# A minibinder for a putative pterin-4-alpha-carbinolamine dehydratase

Our target is a putative pterin-4-alpha-carbinolamine dehydratase from Photobacterium.

Target sequence: MTSLDKLKCEACHSGSPKLSDDVLAEYMEALPEWQVINPNGVNRITRTFKFSNYKQAWEFSNKVSQLAEEEFHHPTLVLEWGKVTVTWWTHDIKGIHLNDVICAKNTEKLFLS

Starting binder: QNHHGRYISVPPFPSEVEQLSPDTFRYRYAAIARDGQGNRLPIYLIIIRDKNGRILDIDTERQ

Computed backbone of the complex, before any changes:
Amino acid sequence: MTSLDKLKCEACHSGSPKLSDDVLAEYMEALPEWQVINPNGVNRITRTFKFSNYKQAWEFSNKVSQLAEEEFHHPTLVLEWGKVTVTWWTHDIKGIHLNDVICAKNTEKLFLS
Amino acid sequence: QNHHGRYISVPPFPSEVEQLSPDTFRYRYAAIARDGQGNRLPIYLIIIRDKNGRILDIDTERQ
């Protein structure tokens, strides 16, 4: 086994915009607070963010909405008292593309900032 | 108008690899983000891996 095997980008290698389960699991190692769900056979990545009140949750949901407009890629958002559930997926491919993973990472940066 | 998210095309191998510490490495890939209309945005995909190849972090930068 050479060091070149560690360099290879598996998403690039597949050529497909839709990540396979194995490749997605590898990327999800960088997103330990997120979960993969598979309603009706369609992979989605989701996380619930918790807050002390509705106003804090609402402000966070606005930041995520602004991120979505900047990235021209939009999640499912559920705003409730003290929590926001954010779910990323790509409708056209009925699954997860690398950009969904990147958007999830950028979403949690908004939470940590 | 159909609303499509951006897709990222990444070459199979990085343009740069930097060792950040004894146990962590940064891989930089010269990638292209494309929207559904074919507009191109050159970006870098940044992947941080540990010595065992586990992905610790992922990010993008404008070229």

Every structure and outcome here is computed, and none is measured.

## The contacts around target Leu7, Cys12 and His97

We begin with aspartate in place of the binder's Pro14 and alanine in place of its Leu56, and the design comes out behind in the prediction. Pro14 rests against target Leu7, while Leu56 only grazes target Ala30. The variant has no reliable placement, so we can only suspect that a charge suits the leucine poorly.

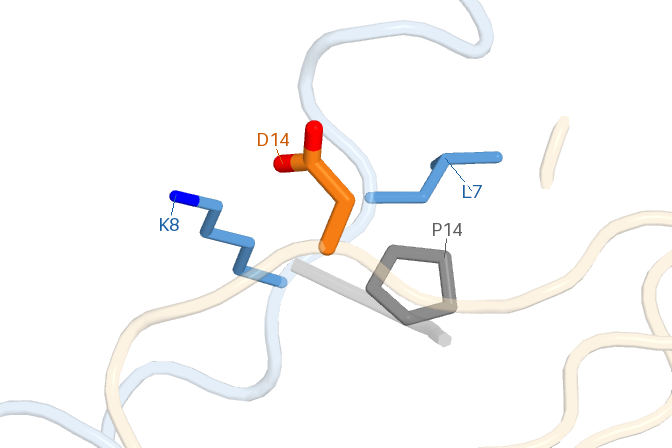
Aspartate in place of Pro14 near target Leu7 and Lys8, with the old side chain gray, the new one orange and target residues blue. These views use one predicted model apiece and draw its polar contacts as dashes; some don't hold up in repeat predictions, and the text doesn't count them.

Phenylalanine in place of binder Val10, with alanine in place of Leu45, is predicted to impair binding severely. Val10 sits against target Cys12, and strand residue Leu45 brushes target Leu98 and Ile102. No dependable complex emerges; the ring may crowd the site, or the alanine may hollow out the binder.

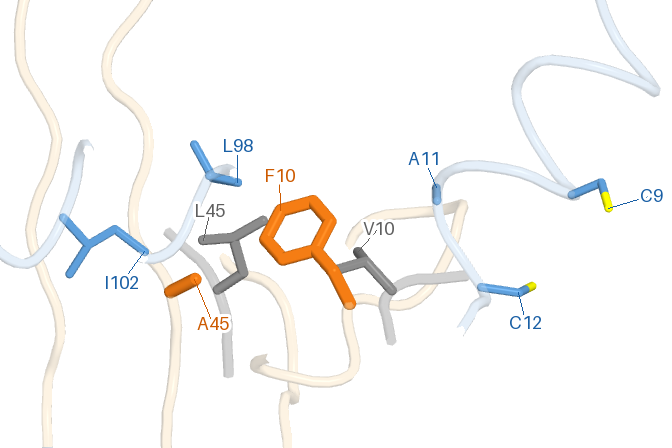
Phenylalanine in place of Val10 and alanine in place of Leu45, with target Cys12, Leu98 and Ile102.

On the binder's first strand, arginine in place of Tyr7 and leucine in place of Ile8 are predicted to diminish binding. Tyrosine lies against target Pro17, Thr90, Ile93 and His97, and arginine trades that for a salt bridge to target Asp92. Leucine reaches target Leu98 but loses isoleucine's contact with target Asn99 and its backbone hydrogen bond to His97. Either trade could be responsible.

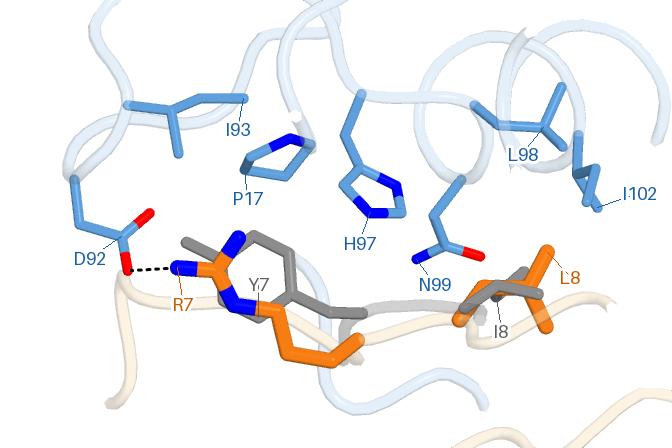
Arginine in place of Tyr7 and leucine in place of Ile8, with target Asp92, His97, Leu98 and Asn99.

With threonine in place of binder Ile8 and alanine in place of Gly53, the design comes out behind in the prediction. Threonine hydrogen-bonds to target Asn99, but the backbone bond to target His97 disappears. Gly53 skims target Glu26, whereas alanine meets target Lys6, and binder Ile58 leaves target Ile102 and Lys105. The new contacts apparently cannot repay those losses.

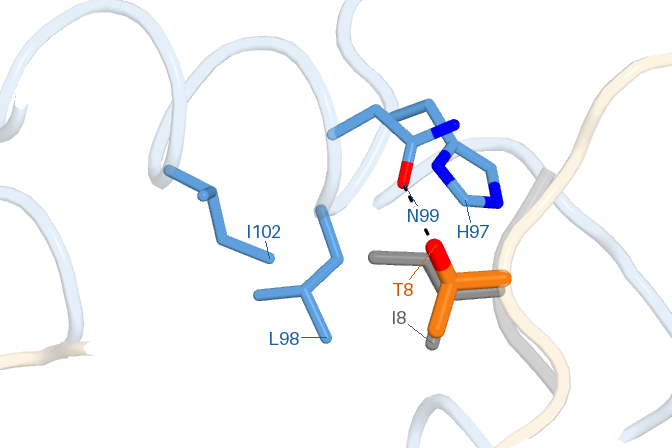
Threonine in place of Ile8, with target His97, Leu98 and Asn99.

Asparagine in place of binder Tyr7, together with isoleucine in place of Pro14, is predicted to diminish binding sharply. The binder's position becomes uncertain. Small, polar asparagine probably cannot cover the surface around target His97, and isoleucine lacks proline's grip on the loop's shape beside target Leu7.

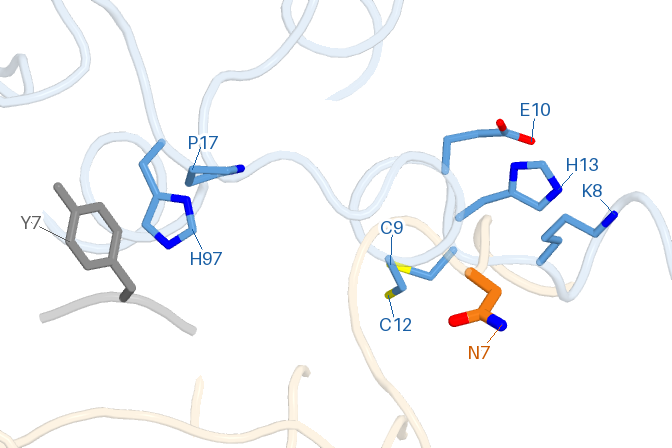
Asparagine in place of Tyr7, laid onto the earlier design's pose, near target Pro17 and His97.

Now take leucine in place of binder Ile8 and proline in place of Ile47: this design comes out far behind in the prediction. Ile8 holds target His97 and Asn99, while Ile47 hardly reaches target Tyr27. There is no trustworthy pose to inspect, but proline lacks a backbone amide hydrogen and may disrupt its strand.

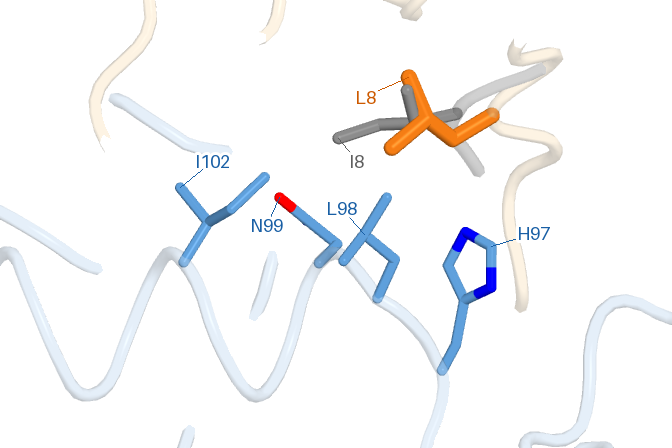
Leucine in place of Ile8, laid onto the earlier design's pose, near target His97 and Asn99.

Proline in place of binder Phe13 and lysine in place of Arg54 are predicted to impair binding. These loop residues originally lean on the target, Phe13 on Leu7 and Lys8, and Arg54 on Glu29. The variant's placement is unresolved. Since lysine keeps the charge, losing the ring seems the likelier cause.

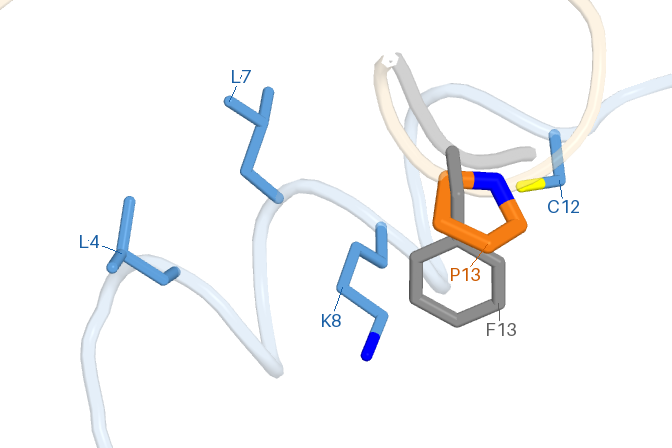
Proline in place of Phe13, near target Leu7 and Lys8.

Arginine in place of binder Tyr7, this time with tyrosine in place of Ile55, is predicted to improve binding. Arginine gives up tyrosine's broad coverage but pairs with target Asp92 and stays against target His97. Tyr55 keeps isoleucine's contacts with target Glu26 and Tyr27, and its backbone adds hydrogen bonds to target Glu29 and Ala30, although binder Arg49 loses its salt bridge to Glu26.

The earlier setback with Arg7 may therefore reflect its partner, Leu8, though neither design isolates the arginine. Arg7 and Tyr55 are carried forward in the best design so far.

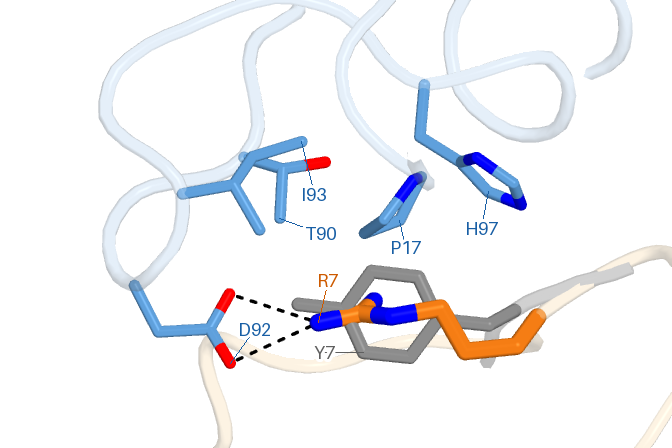
Arginine in place of Tyr7, with target Asp92, Ile93 and His97.

Tryptophan in place of both Val10 and Lys51 of the binder is predicted to impair binding greatly. Val10 touches target Cys12, and Lys51's backbone bonds to target Lys6. The variant finds no convincing position. As with phenylalanine, bulk at position 10 may be the trouble, but again there is a second change.

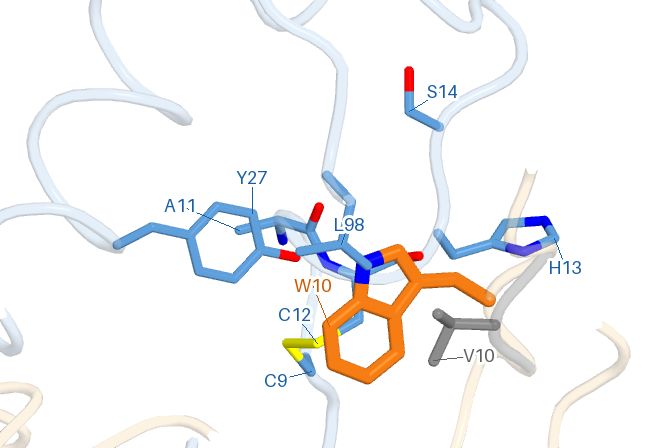
Tryptophan in place of Val10, laid onto the earlier design's pose, near target Cys9 and Cys12.

## The target's Phe72 loop and the flanking helices

Proline in place of binder Gly36 is predicted to boost binding. Glycine has no lasting contact with the target, whereas proline settles against target Phe72, and binder Arg6 and Asp35 join it there. This change stands alone, so it earns the credit. Proline plausibly stiffens the loop while offering the aromatic ring a nonpolar face, and we keep it.

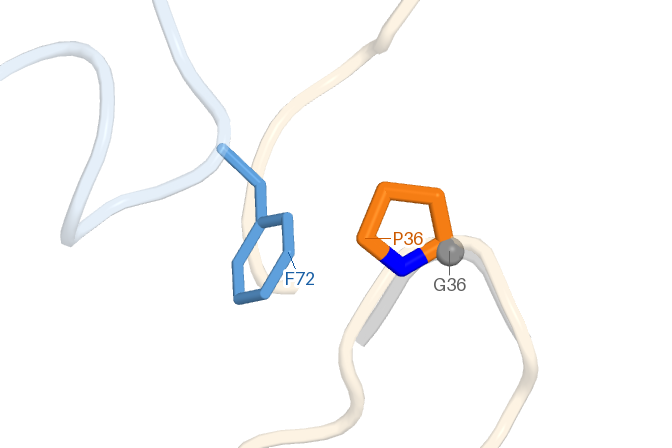
Proline in place of Gly36, beside target Phe72.

Methionine in place of binder His3 and tyrosine in place of Phe13 leave predicted binding about level with the best design so far. His3 only brushes target His73 and His74, and methionine finds no stable partner. Tyrosine keeps the ring's contact with target Lys8 but not with Leu7. These modest shifts seem to matter little, and neither change is kept.

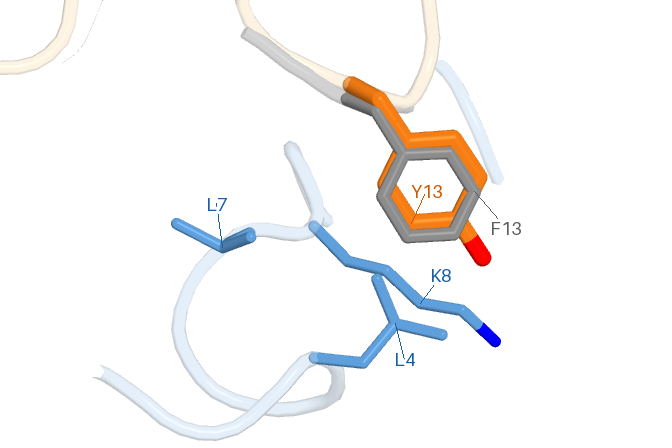
Tyrosine in place of Phe13, near target Leu7 and Lys8.

The design with tyrosine in place of binder Arg6 and arginine in place of Tyr29 comes out far behind in the prediction. Arg6 forms a salt bridge with target Glu71, bonds to the backbone of target Glu70 and lies against Phe72. Tyr29 bonds to the backbone of target Leu7 and touches target Cys9. No reliable pose remains, perhaps because both attachments are disturbed at once.

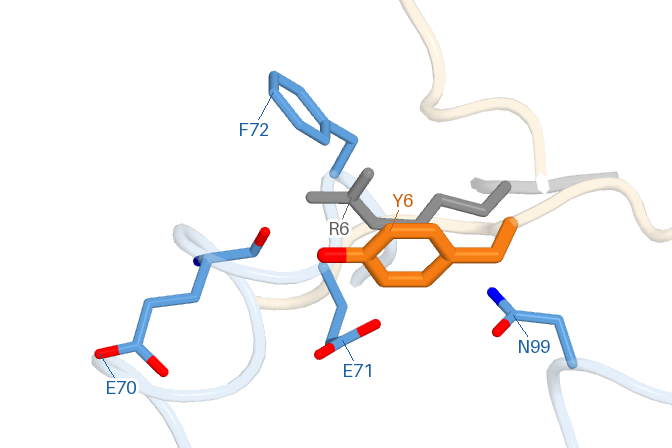
Tyrosine in place of Arg6, laid onto the earlier design's pose, near target Glu70, Glu71 and Phe72.

With proline in place of binder His3 and methionine in place of Tyr55, the design comes out ahead in the prediction. Where histidine makes only glancing contact, proline nestles against target Phe72 and His74. Methionine preserves tyrosine's contacts and backbone bonds and also rests on target Ala30. Binder Arg49 regains its salt bridge to target Glu26, while binder Asp59 leaves target Lys105. Closer nonpolar fit at either site could explain the gain, and both changes join the best design so far.

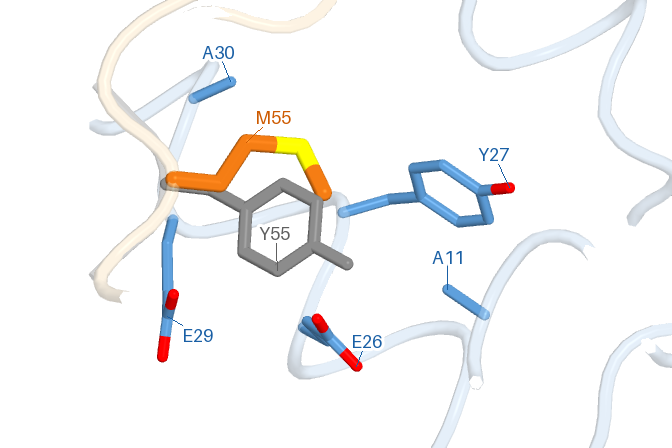
Methionine in place of Tyr55, with target Glu26, Tyr27, Glu29 and Ala30.

Aspartate in place of binder Arg6, with alanine in place of Val10, is predicted to diminish binding greatly. A negative charge now faces target Glu71, where arginine made a salt bridge. Alanine still touches target Cys12 and even adds a backbone bond there, which points suspicion toward the charge reversal. Binder Pro3 also loses target Phe72, and binder Ile8 loses target His97 and Asn99.

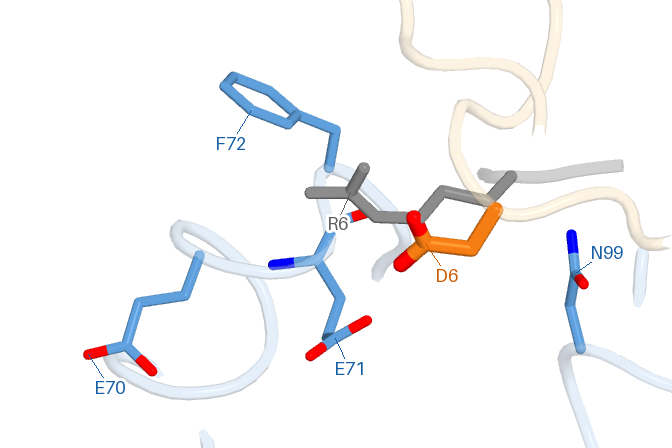
Aspartate in place of Arg6, near target Glu70, Glu71 and Phe72.

Alanine in place of binder Gly5 and isoleucine in place of Arg6 are predicted to impair binding severely. Glycine's backbone bond with target Phe72 vanishes, leaving alanine just skimming target His73 and Thr90. Isoleucine touches target Phe72 and Asn99 but makes none of arginine's polar links. Binder Pro3, His4 and Asp35 lose contacts too, suggesting that this whole region shifts.

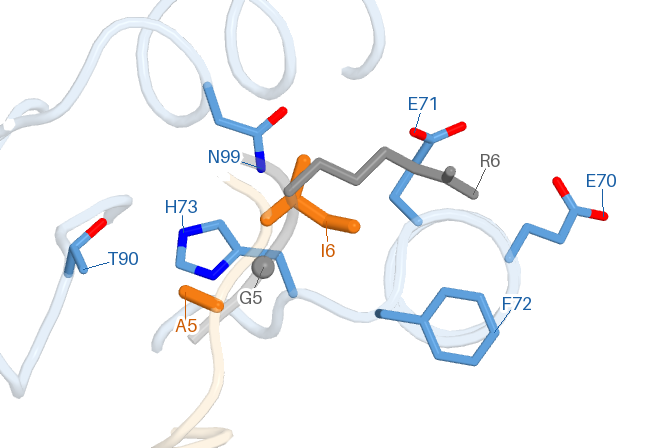
Isoleucine in place of Arg6 and alanine in place of Gly5, with target Glu71, Phe72, His73 and Asn99.

Glutamate in place of binder Gly5, with phenylalanine in place of Asp57, comes out far behind in the prediction. Glutamate bonds to target His73, while the backbone bond with target Phe72 passes to binder Arg6, and binder Pro3 and His4 lose contacts. As with alanine, a side chain here may displace the loop. On the fifth strand, phenylalanine merely leans on target Lys105, where aspartate formed a salt bridge.

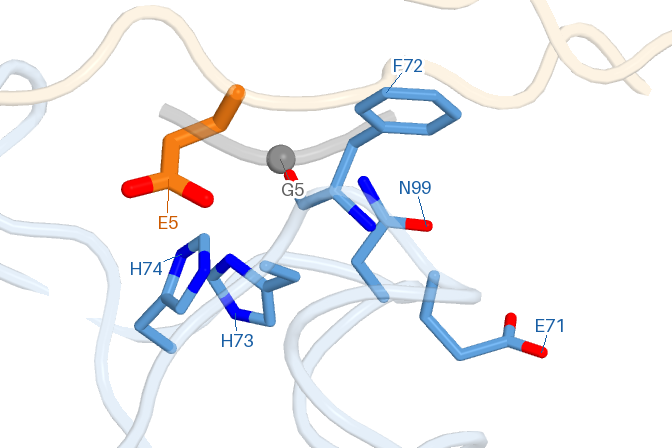
Glutamate in place of Gly5, near target Phe72 and His73.

Phenylalanine in place of binder Arg54 and valine in place of Asp59 are predicted to diminish binding sharply. The ring sits closer against target Glu29 than arginine does, but valine cannot maintain the salt bridge to target Lys109, a plausible cost. Distant binder residues Pro3, His4 and Arg6 also lose contacts, which the local chemistry does not explain.

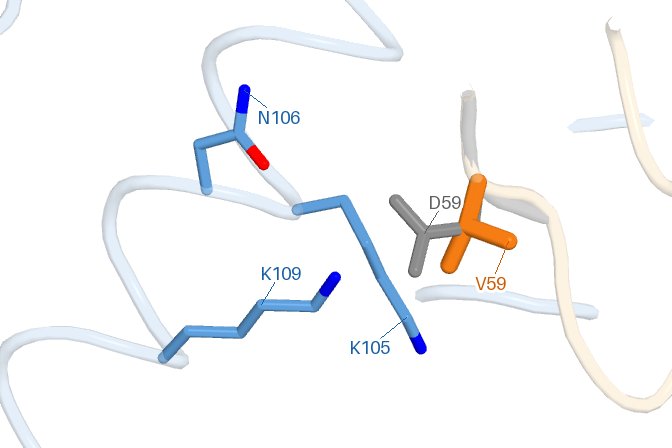
Valine in place of Asp59, near target Lys105 and Lys109.

## The whole interface

The best design overall carries Pro3, Arg7, Pro36 and Met55. It comes out far ahead of the start in the prediction, with a confidently modelled interface.

Final binder: QNPHGRRISVPPFPSEVEQLSPDTFRYRYAAIARDPQGNRLPIYLIIIRDKNGRMLDIDTERQ

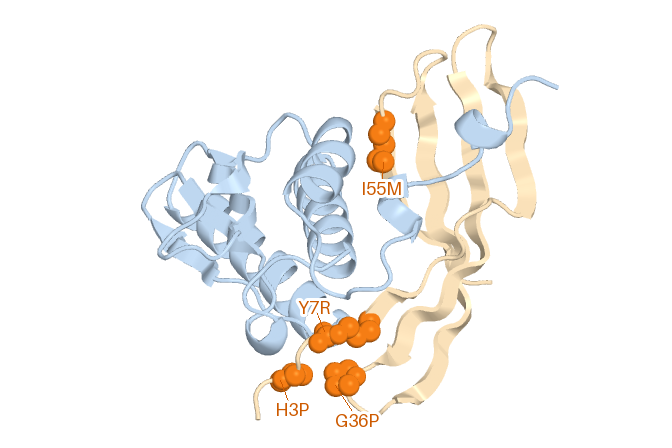
The final complex, with the target pale blue, the binder pale orange and side chains that differ from the start as orange spheres.

So what does this target want? The predictions favor nonpolar rings around target Phe72, supplied by binder Pro36 and Pro3, with glycine at position 5 alongside. They favor complementary charges: binder Arg6, Arg7 and Arg49 face target Glu71, Asp92 and Glu26, while binder Asp57 and Asp59 face target Lys105 and Lys109.

Between these, the favored binder keeps Ile8 at target His97, modest Val10 at Cys12, an aromatic residue at position 13 by Lys8, and Pro14 and Tyr29 at Leu7. Its nonpolar Met55 and Ile58 cover target Tyr27 and Ala30.

The predictions argue against large rings at binder position 10, side chains at 5, proline at 13 or 47, replacing Ile8, and removing the charges at 6, 57 or 59. These cautions all come from paired changes, so Pro36 remains the only change whose predicted effect is seen on its own.